# Swapping side chains at a nanobody interface on a TetR-family protein

The target is the tetracycline repressor TetR C-terminal domain-containing protein from Hyphomicrobiales, and the binder is a nanobody.

Target sequence: MSEKALLLEARLATLEYMLQRLYMITYASNKTPEETIRAAHSAILEKRRTERWPTKDPAQAALASGAFEDSFAEFLSGLELMLEDQGLLKK

Starting nanobody, numbered sequentially like the target: QVQLVESGGGLVQAGGSLRLSCAASGFTFRRYKTAWYRQAPGKEREWVAAIYRVDGYTRYADSVKGRFTISRDNAKNTVYLQMNSLKPEDTAVYYCNVIGSYGRLVTDEYWGQGTQVTVSA

No binding experiment stands behind any of this: the structures and the effects on binding are all computed by models.

## 1. R59S

Would swapping the starting design for the R59S variant improve our hit against the target? Yes, a large improvement is predicted, and S59 is carried forward.

Position 59 sits in CDR2. The binder's R59 hydrogen-bonds to the backbone of the target's G66, packs against G66, E69 and D70, and forms salt bridges with both acids. S59 keeps only a hydrogen bond to D70. Elsewhere, K33 and Y52 also lose their polar contacts with D70, while Y32 gains packing on L81. The modelled pose shifts, and these contacts don't explain the gain: on paper, the swap gives up more than it wins.

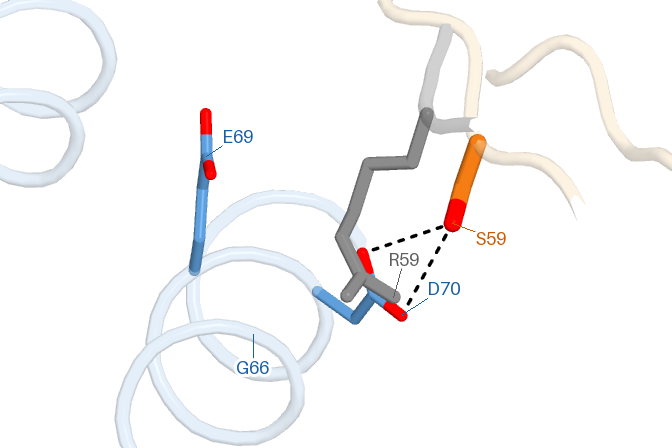
Close-up of R59S, with the old side chain in gray, the new one in orange, and the target's G66, E69 and D70 in blue. Each close-up shows one of several predicted models, with close polar atoms joined by dashes; only those that persist from model to model count as bonds in the text.

## 2. Y102F

Does binding survive Y102F intact? No, it is predicted to weaken, so Y102 stays in the best design so far.

Y102, in CDR3, packs on the target's Y17, L81 and M82 and hydrogen-bonds to D85. F102 packs on A13, T14 and Y17 instead. Phenylalanine is tyrosine without the hydroxyl, so the lost hydrogen bond is one plausible cost. That reading is tentative, because the pose moves too: K33 and Y52 regain their polar contacts with D70, while R31 loses its salt bridge with E84.

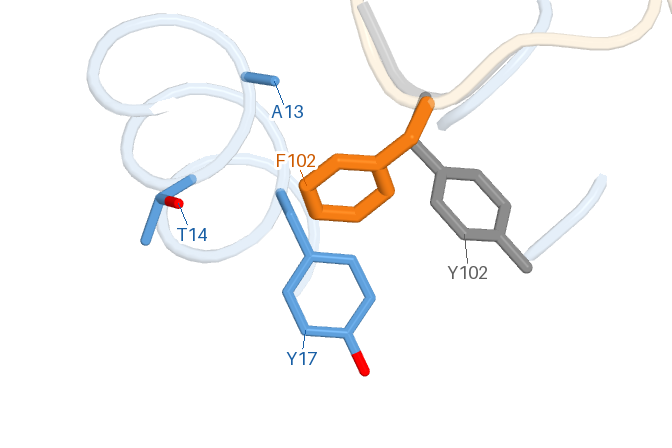
Close-up of Y102F, the old binder laid onto the new pose, with the target's A13, T14 and Y17.

## 3. D55N/S59R/Y102F

Is the effect of D55N/S59R/Y102F on affinity positive, negative, or null? Positive, by prediction, and all three swaps are carried forward.

In CDR2, D55 packs on and hydrogen-bonds to the target's S42, whereas N55 packs on S77 and E80. R59 is back, again reaching the backbone of G66 and forming a salt bridge with E69. In CDR3, F102 packs on A13 and Y17, giving up the bond to D85. The pose shifts, and R53 gains a salt bridge with E74. Taking a negative charge away from a site rich in acids probably helps, but the swaps arrive together and none can claim the credit. F102 looked unfavorable on its own, so its value may depend on its company.

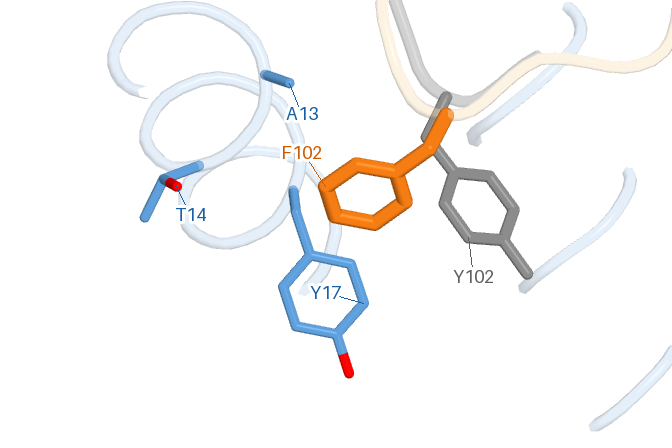
Close-up of Y102F from this candidate, the old binder laid onto the new pose, with the target's A13, T14 and Y17.

## 4. N55T/G103R/R104L

Describe the binding consequence of the N55T/G103R/R104L variant. Decline, the model expects, and the best design so far is unchanged.

T55 packs on the target's S77 and E80, just as N55 does. The larger changes are in CDR3. G103 makes only slight contact with A13 and E16, while R103 packs on Y17. R104 packs on E9 and forms a salt bridge with D70; L104 packs on L12 and A13 instead. R31 and K33 also lose salt bridges, with D85 and E74. Losing positive charge beside acids is a likely reason, though three swaps at once leave the blame unassigned.

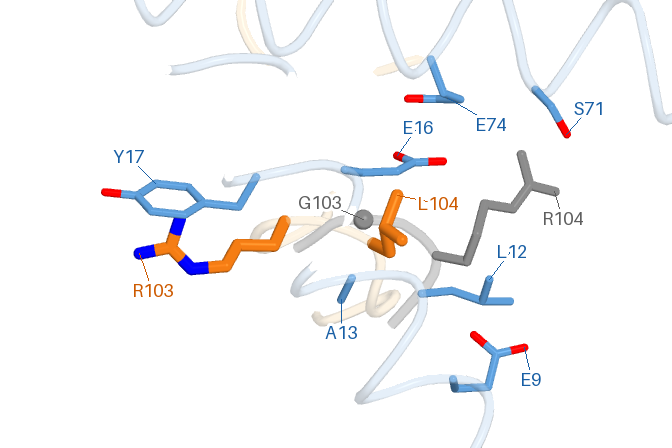
Close-up of G103R and R104L, with the target's E9, L12, A13, E16, Y17, S71 and E74.

## 5. N55P

How would you describe the impact of N55P on binding? Negative, most likely, according to the prediction, so N55 stays.

N55 packs on the target's S77 and E80, and P55 has no lasting contact with the target. The neighborhood changes as well: Y57 loses its hydrogen bond to the backbone of L45 and its packing on R49, while R30 gains a salt bridge with D85. Proline is rigid, so it may disturb the CDR2 loop around it, which would fit the losses at Y57.

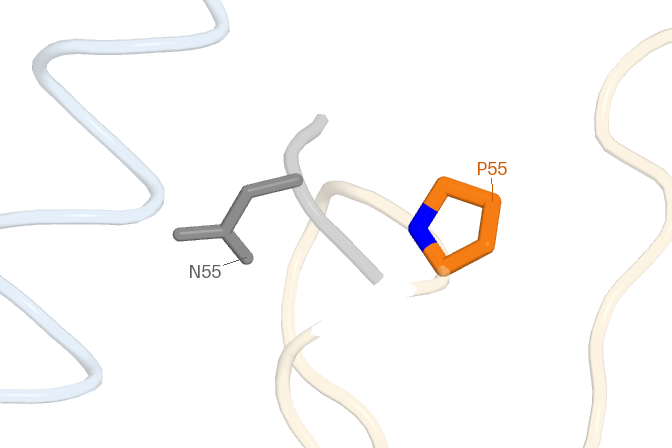
Close-up of N55P, the old binder laid onto the new pose, with no target residue near enough to be drawn.

## 6. Y52L

Would swapping the best design so far for the Y52L variant improve our hit against the target? No, a large setback is predicted, and Y52 stays.

Y52, in CDR2, hydrogen-bonds to the target's D70 and packs on D70, A73 and E74. L52 still packs on A73 and E74 and adds S77, but leucine cannot make the hydrogen bond. The polar network around it thins too: K33 loses its salt bridge with D70, and R53 loses its own with E74. The likely lesson is that greasy contact alone doesn't replace a side chain that is both aromatic and polar.

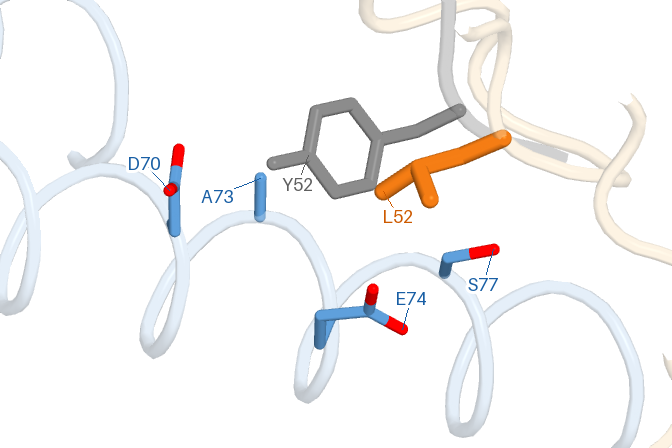
Close-up of Y52L, with the target's D70, A73, E74 and S77.

## 7. L105F

Does binding survive L105F intact? Yes, intact as far as the model can tell, with no gain to justify a change, so L105 stays.

L105, in CDR3, packs on the target's E9 and A10. F105 packs on L6, E9 and A13. One hydrophobic side chain replaces another, and the bigger ring simply finds a slightly different set of neighbors. That similarity probably accounts for the even result.

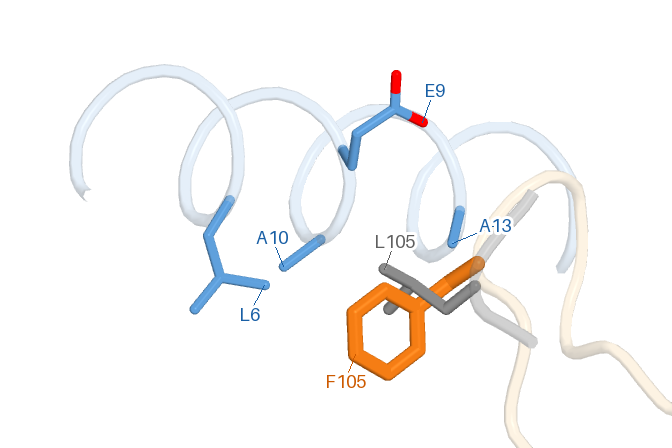
Close-up of L105F, with the target's L6, E9, A10 and A13.

## 8. R31S/V54Y/N55S

Is the effect of R31S/V54Y/N55S on affinity positive, negative, or null? Negative, in the model's estimate, and strongly so; none of the three is kept.

In CDR1, R31 packs on the target's L81 and forms a salt bridge with D85, while S31 has no steady contact. In CDR2, V54 packs on E80, L81 and E84; Y54 keeps those, adds L89, and hydrogen-bonds to the backbone of K90. S55 has only a faint hold on S77 and E80, where N55 packs on both. The lost charge at position 31 is a reasonable suspect, since serine cannot pair with D85, but the swaps are not separated here. Y54's extra contacts evidently don't rescue the candidate.

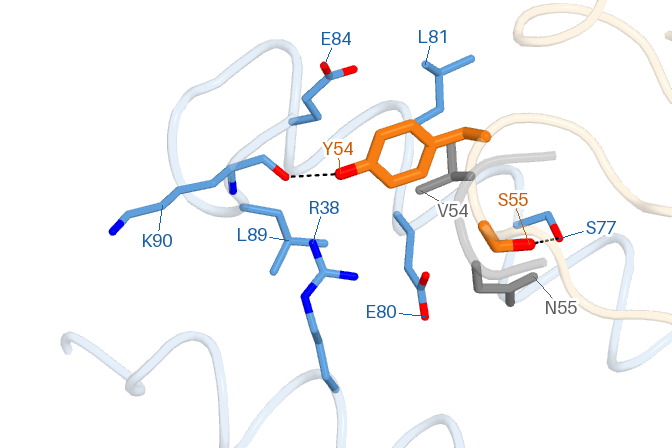
Close-up of V54Y and N55S, with the target's R38, S77, E80, L81, E84, L89 and K90.

## 9. F29L

Describe the binding consequence of the F29L variant. Improvement, on the model's reckoning, and L29 is carried forward.

Position 29 is in CDR1, but neither F29 nor L29 holds a steady contact with the target, and no other contact changes. The interface therefore offers no explanation. An effect inside the nanobody itself is possible, but nothing here shows one.

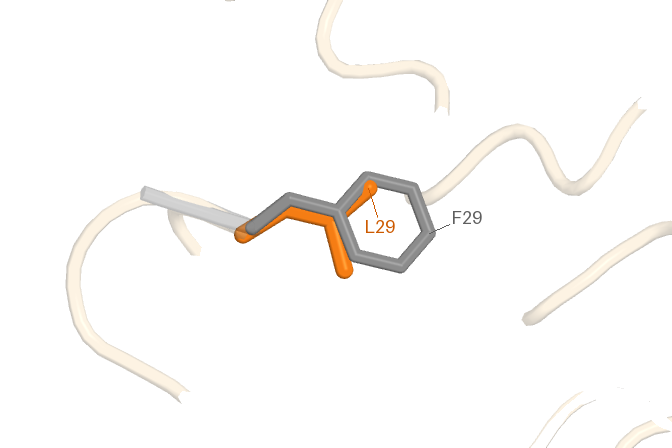
Close-up of F29L, with no target residue near enough to be drawn.

## 10. Y57G

How would you describe the impact of Y57G on binding? Strongly negative, most likely, by prediction, so Y57 stays.

Y57, in CDR2, packs on the target's L45, R49, E69 and A73, and hydrogen-bonds to E69 and to the backbone of L45. G57 has no steady contact at all. R53 and N55 pick up new hydrogen bonds, to E74, S77 and E80, but these don't make up the difference. Glycine has no side chain to fill the space, which is probably reason enough.

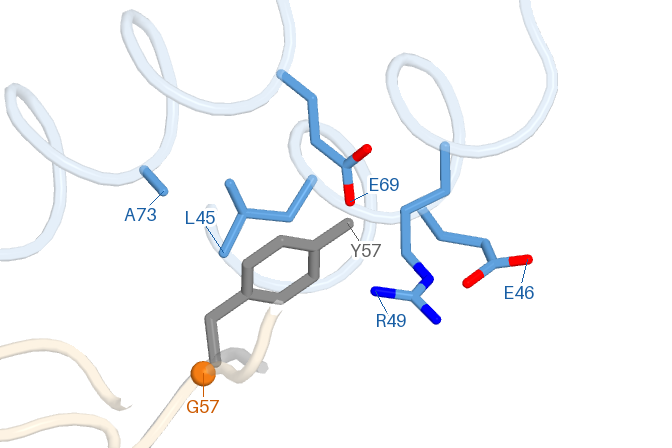
Close-up of Y57G, with the target's L45, E46, R49, E69 and A73.

## 11. R59I

Would swapping the best design so far for the R59I variant improve our hit against the target? No, a setback is predicted, and R59 stays.

R59 now forms salt bridges with the target's E69 and D70, packs on both, and hydrogen-bonds to the backbone of G66. I59 keeps only packing on E69. An uncharged, nonpolar side chain is a poor partner for two acids, which likely explains the drop. S59, which did well in an earlier pose, was at least polar and bonded to D70.

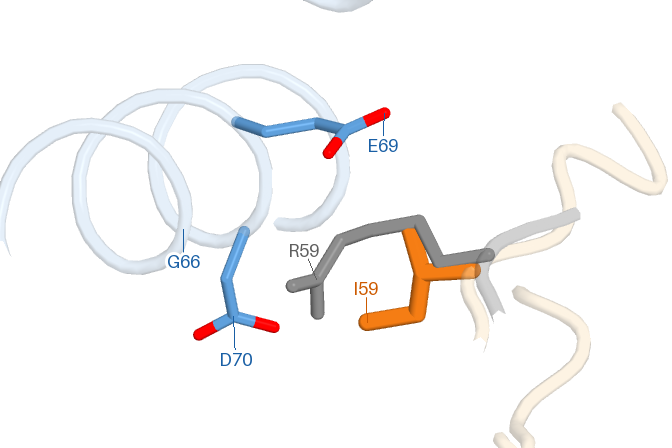
Close-up of R59I, with the target's G66, E69 and D70.

## 12. R30K

Does binding survive R30K intact? Yes, intact by prediction, though no better, so R30 stays.

R30, in CDR1, forms a salt bridge with the target's E84, and K30 does the same. Small changes appear in CDR2, where Y57 gains a hydrogen bond to R49 and V54 loses its packing on E84. Both side chains carry a positive charge, and that shared feature probably matters more here than their difference in shape.

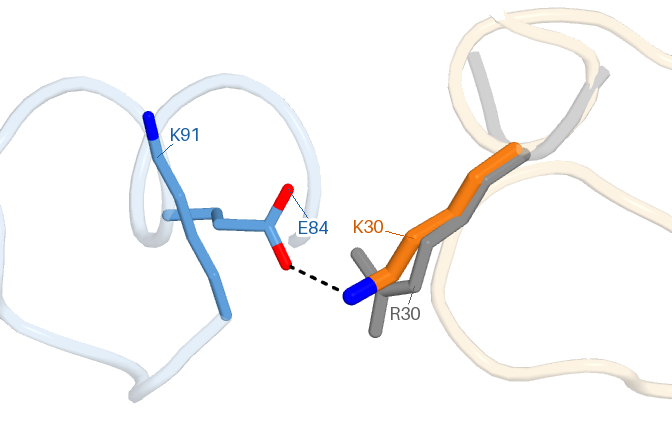
Close-up of R30K, with the target's E84 and K91.

## 13. V54D

Is the effect of V54D on affinity positive, negative, or null? Negative, the model predicts, and by a large margin; V54 stays.

V54 packs on the target's E80, L81 and E84. D54 touches the same three residues and gains a salt bridge with R38, but its negative charge now lies close to those of E80 and E84. Repulsion between like charges is the likely cost, and the one favorable pairing doesn't seem to cover it.

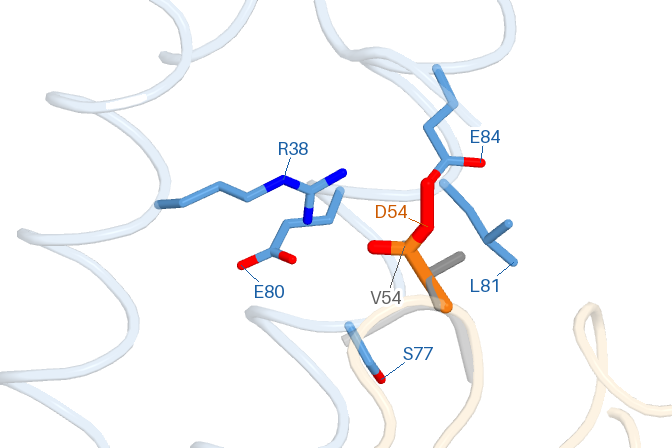
Close-up of V54D, with the target's R38, S77, E80, L81 and E84.

## 14. R104L

Describe the binding consequence of the R104L variant. Decline, as modelled, so R104 stays.

Here the CDR3 swap is tried without partners. R104 packs on the target's E9, forms a salt bridge with D70 and hydrogen-bonds to S71. L104 packs on E16 alone. Leucine can offer neither the charge nor the hydrogen bond, which plausibly explains the loss. It also makes R104L a likely contributor to the earlier decline of N55T/G103R/R104L.

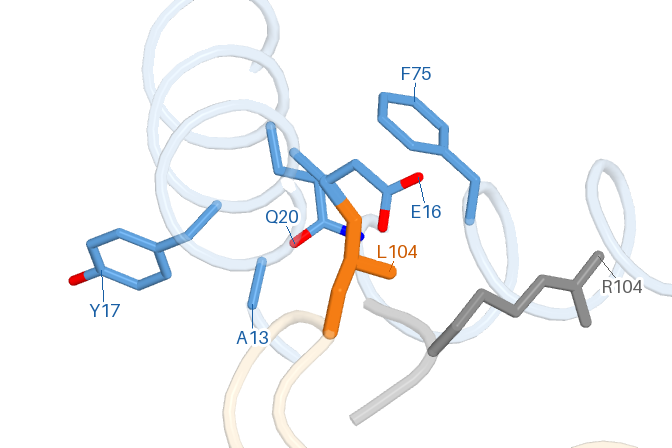
Close-up of R104L, the old binder laid onto the new pose, with the target's A13, E16, Y17, Q20 and F75.

## 15. N55S

How would you describe the impact of N55S on binding? Negligible, most likely, by the model's estimate, so N55 stays.

N55 packs on the target's S77. S55 hydrogen-bonds to E80 instead, and R53 gains hydrogen bonds to S77 and to the backbone of E74. Both side chains are small, polar and uncharged, a likely reason for the even result. It also suggests that N55S was not the main problem when it came with R31S and V54Y.

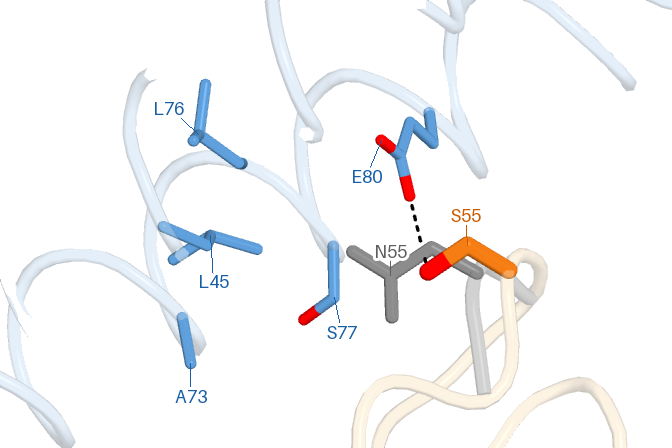
Close-up of N55S, with the target's L45, A73, L76, S77 and E80.

## 16. V54I

Would swapping the best design so far for the V54I variant improve our hit against the target? No, it's a lateral change by prediction, and V54 stays.

I54 packs on the target's E80, L81 and E84, exactly as V54 does. R53 gains a hydrogen bond to S77, and N55 gains packing on E80. Isoleucine is only slightly larger than valine and just as nonpolar, so a similar result is unsurprising.

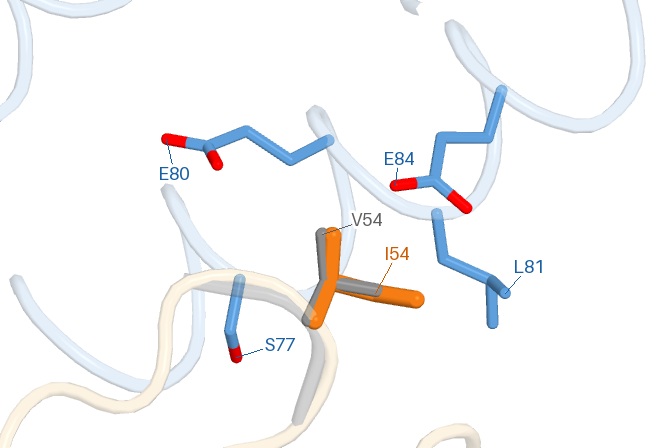
Close-up of V54I, with the target's S77, E80, L81 and E84.

## 17. R30Q

Does binding survive R30Q intact? No, it is predicted to weaken greatly, and R30 stays.

R30's salt bridge with the target's E84 disappears, leaving Q30 with little more than a brush against K91. R53 turns to E84 and gives up its salt bridge with E74, while V54 trades L81 and E84 for L45 and A73. Glutamine is polar but uncharged. Since lysine held up here, the positive charge is probably what counts.

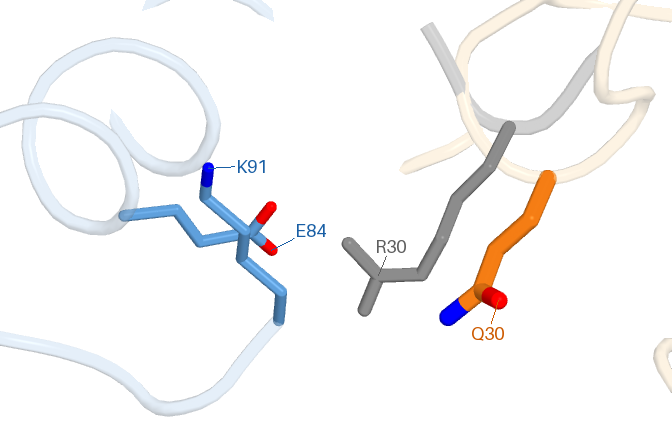
Close-up of R30Q, with the target's E84 and K91.

## 18. Y57D/R104K/L105I

Is the effect of Y57D/R104K/L105I on affinity positive, negative, or null? Negative, by prediction, and none of the three is kept.

D57 packs on the target's L45 and forms a salt bridge with R49, but loses Y57's contacts with E69 and A73. K104 still packs on E9 without R104's links to D70 and S71. I105 packs on E9 and A10, just as L105 does. The loss of the tyrosine's broad contact is a likely factor, though the swaps can't be separated.

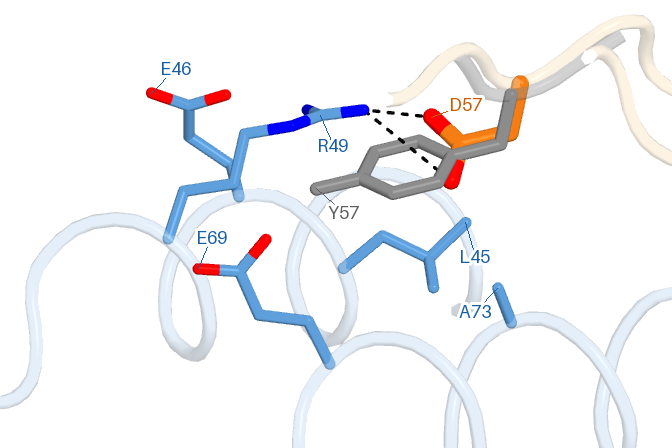
Close-up of Y57D, with the target's L45, E46, R49, E69 and A73.

## 19. Y52V

Describe the binding consequence of the Y52V variant. Decline, a steep one in the model's view, so Y52 stays.

Y52's hydrogen bond to the target's D70 and its packing on D70, A73 and E74 all go; V52 packs only on S77. As with Y52L, K33 loses its salt bridge with D70 and R53 loses its own with E74. Valine is smaller than tyrosine and has no polar group, so it likely fails on both counts.

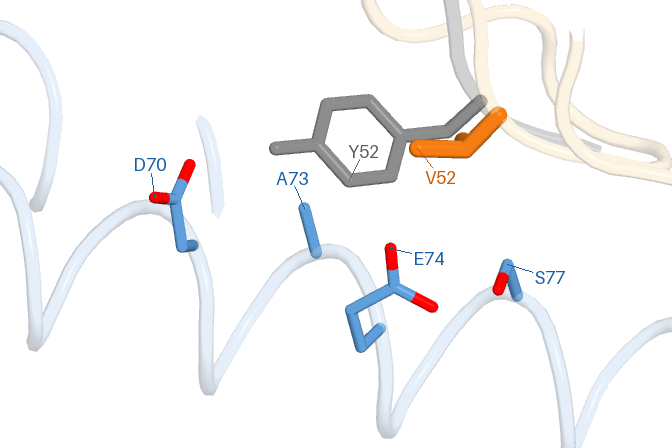
Close-up of Y52V, with the target's D70, A73, E74 and S77.

## The best design overall

The best design is the F29L candidate. It differs from the start by F29L, D55N and Y102F, with R59 back in place, and is predicted to bind far better than the start.

Best nanobody sequence: QVQLVESGGGLVQAGGSLRLSCAASGFTLRRYKTAWYRQAPGKEREWVAAIYRVNGYTRYADSVKGRFTISRDNAKNTVYLQMNSLKPEDTAVYYCNVIGSFGRLVTDEYWGQGTQVTVSA

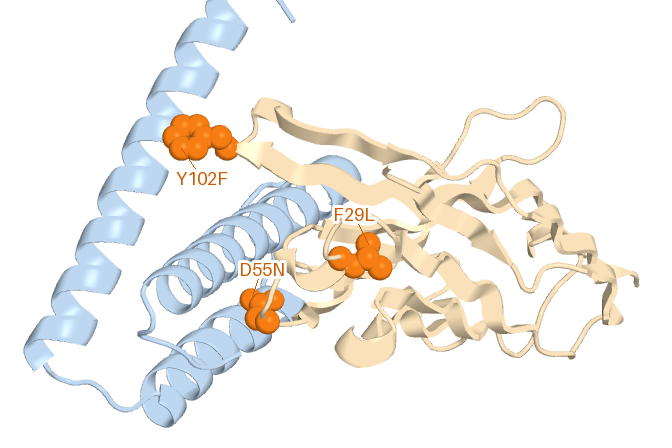
The whole final complex, target in pale blue and binder in pale orange, with the side chains that differ from the start as orange spheres.

## What this target wants from a binder

The target's surface here is mostly helical and studded with acids, and the predictions favor meeting them with positive charge. At position 30, arginine or lysine serves E84 and glutamine does not. At 104, arginine is favored over leucine; lysine was tried only in company. At 59, arginine beats isoleucine, yet serine did well in an earlier pose, so that preference depends on context. R31 and K33 pair with acids too, but R31 was changed only alongside other swaps and K33 never.

Tyrosines at 52 and 57 look like the core of CDR2. They combine packing with hydrogen bonds, and the predictions favor keeping both.

Position 54 favors a modest nonpolar side chain, valine or isoleucine, and disfavors aspartate beside E80 and E84. Position 55 accepts asparagine or serine but not proline. Position 105 tolerates leucine or phenylalanine.

Two points remain open. F102 was unfavorable alone and favorable in company, and L29 helps without touching the target. The things to avoid are clearer: negative charge near the acids, nonpolar replacements for arginines that pair with them, and trimming the CDR2 tyrosines.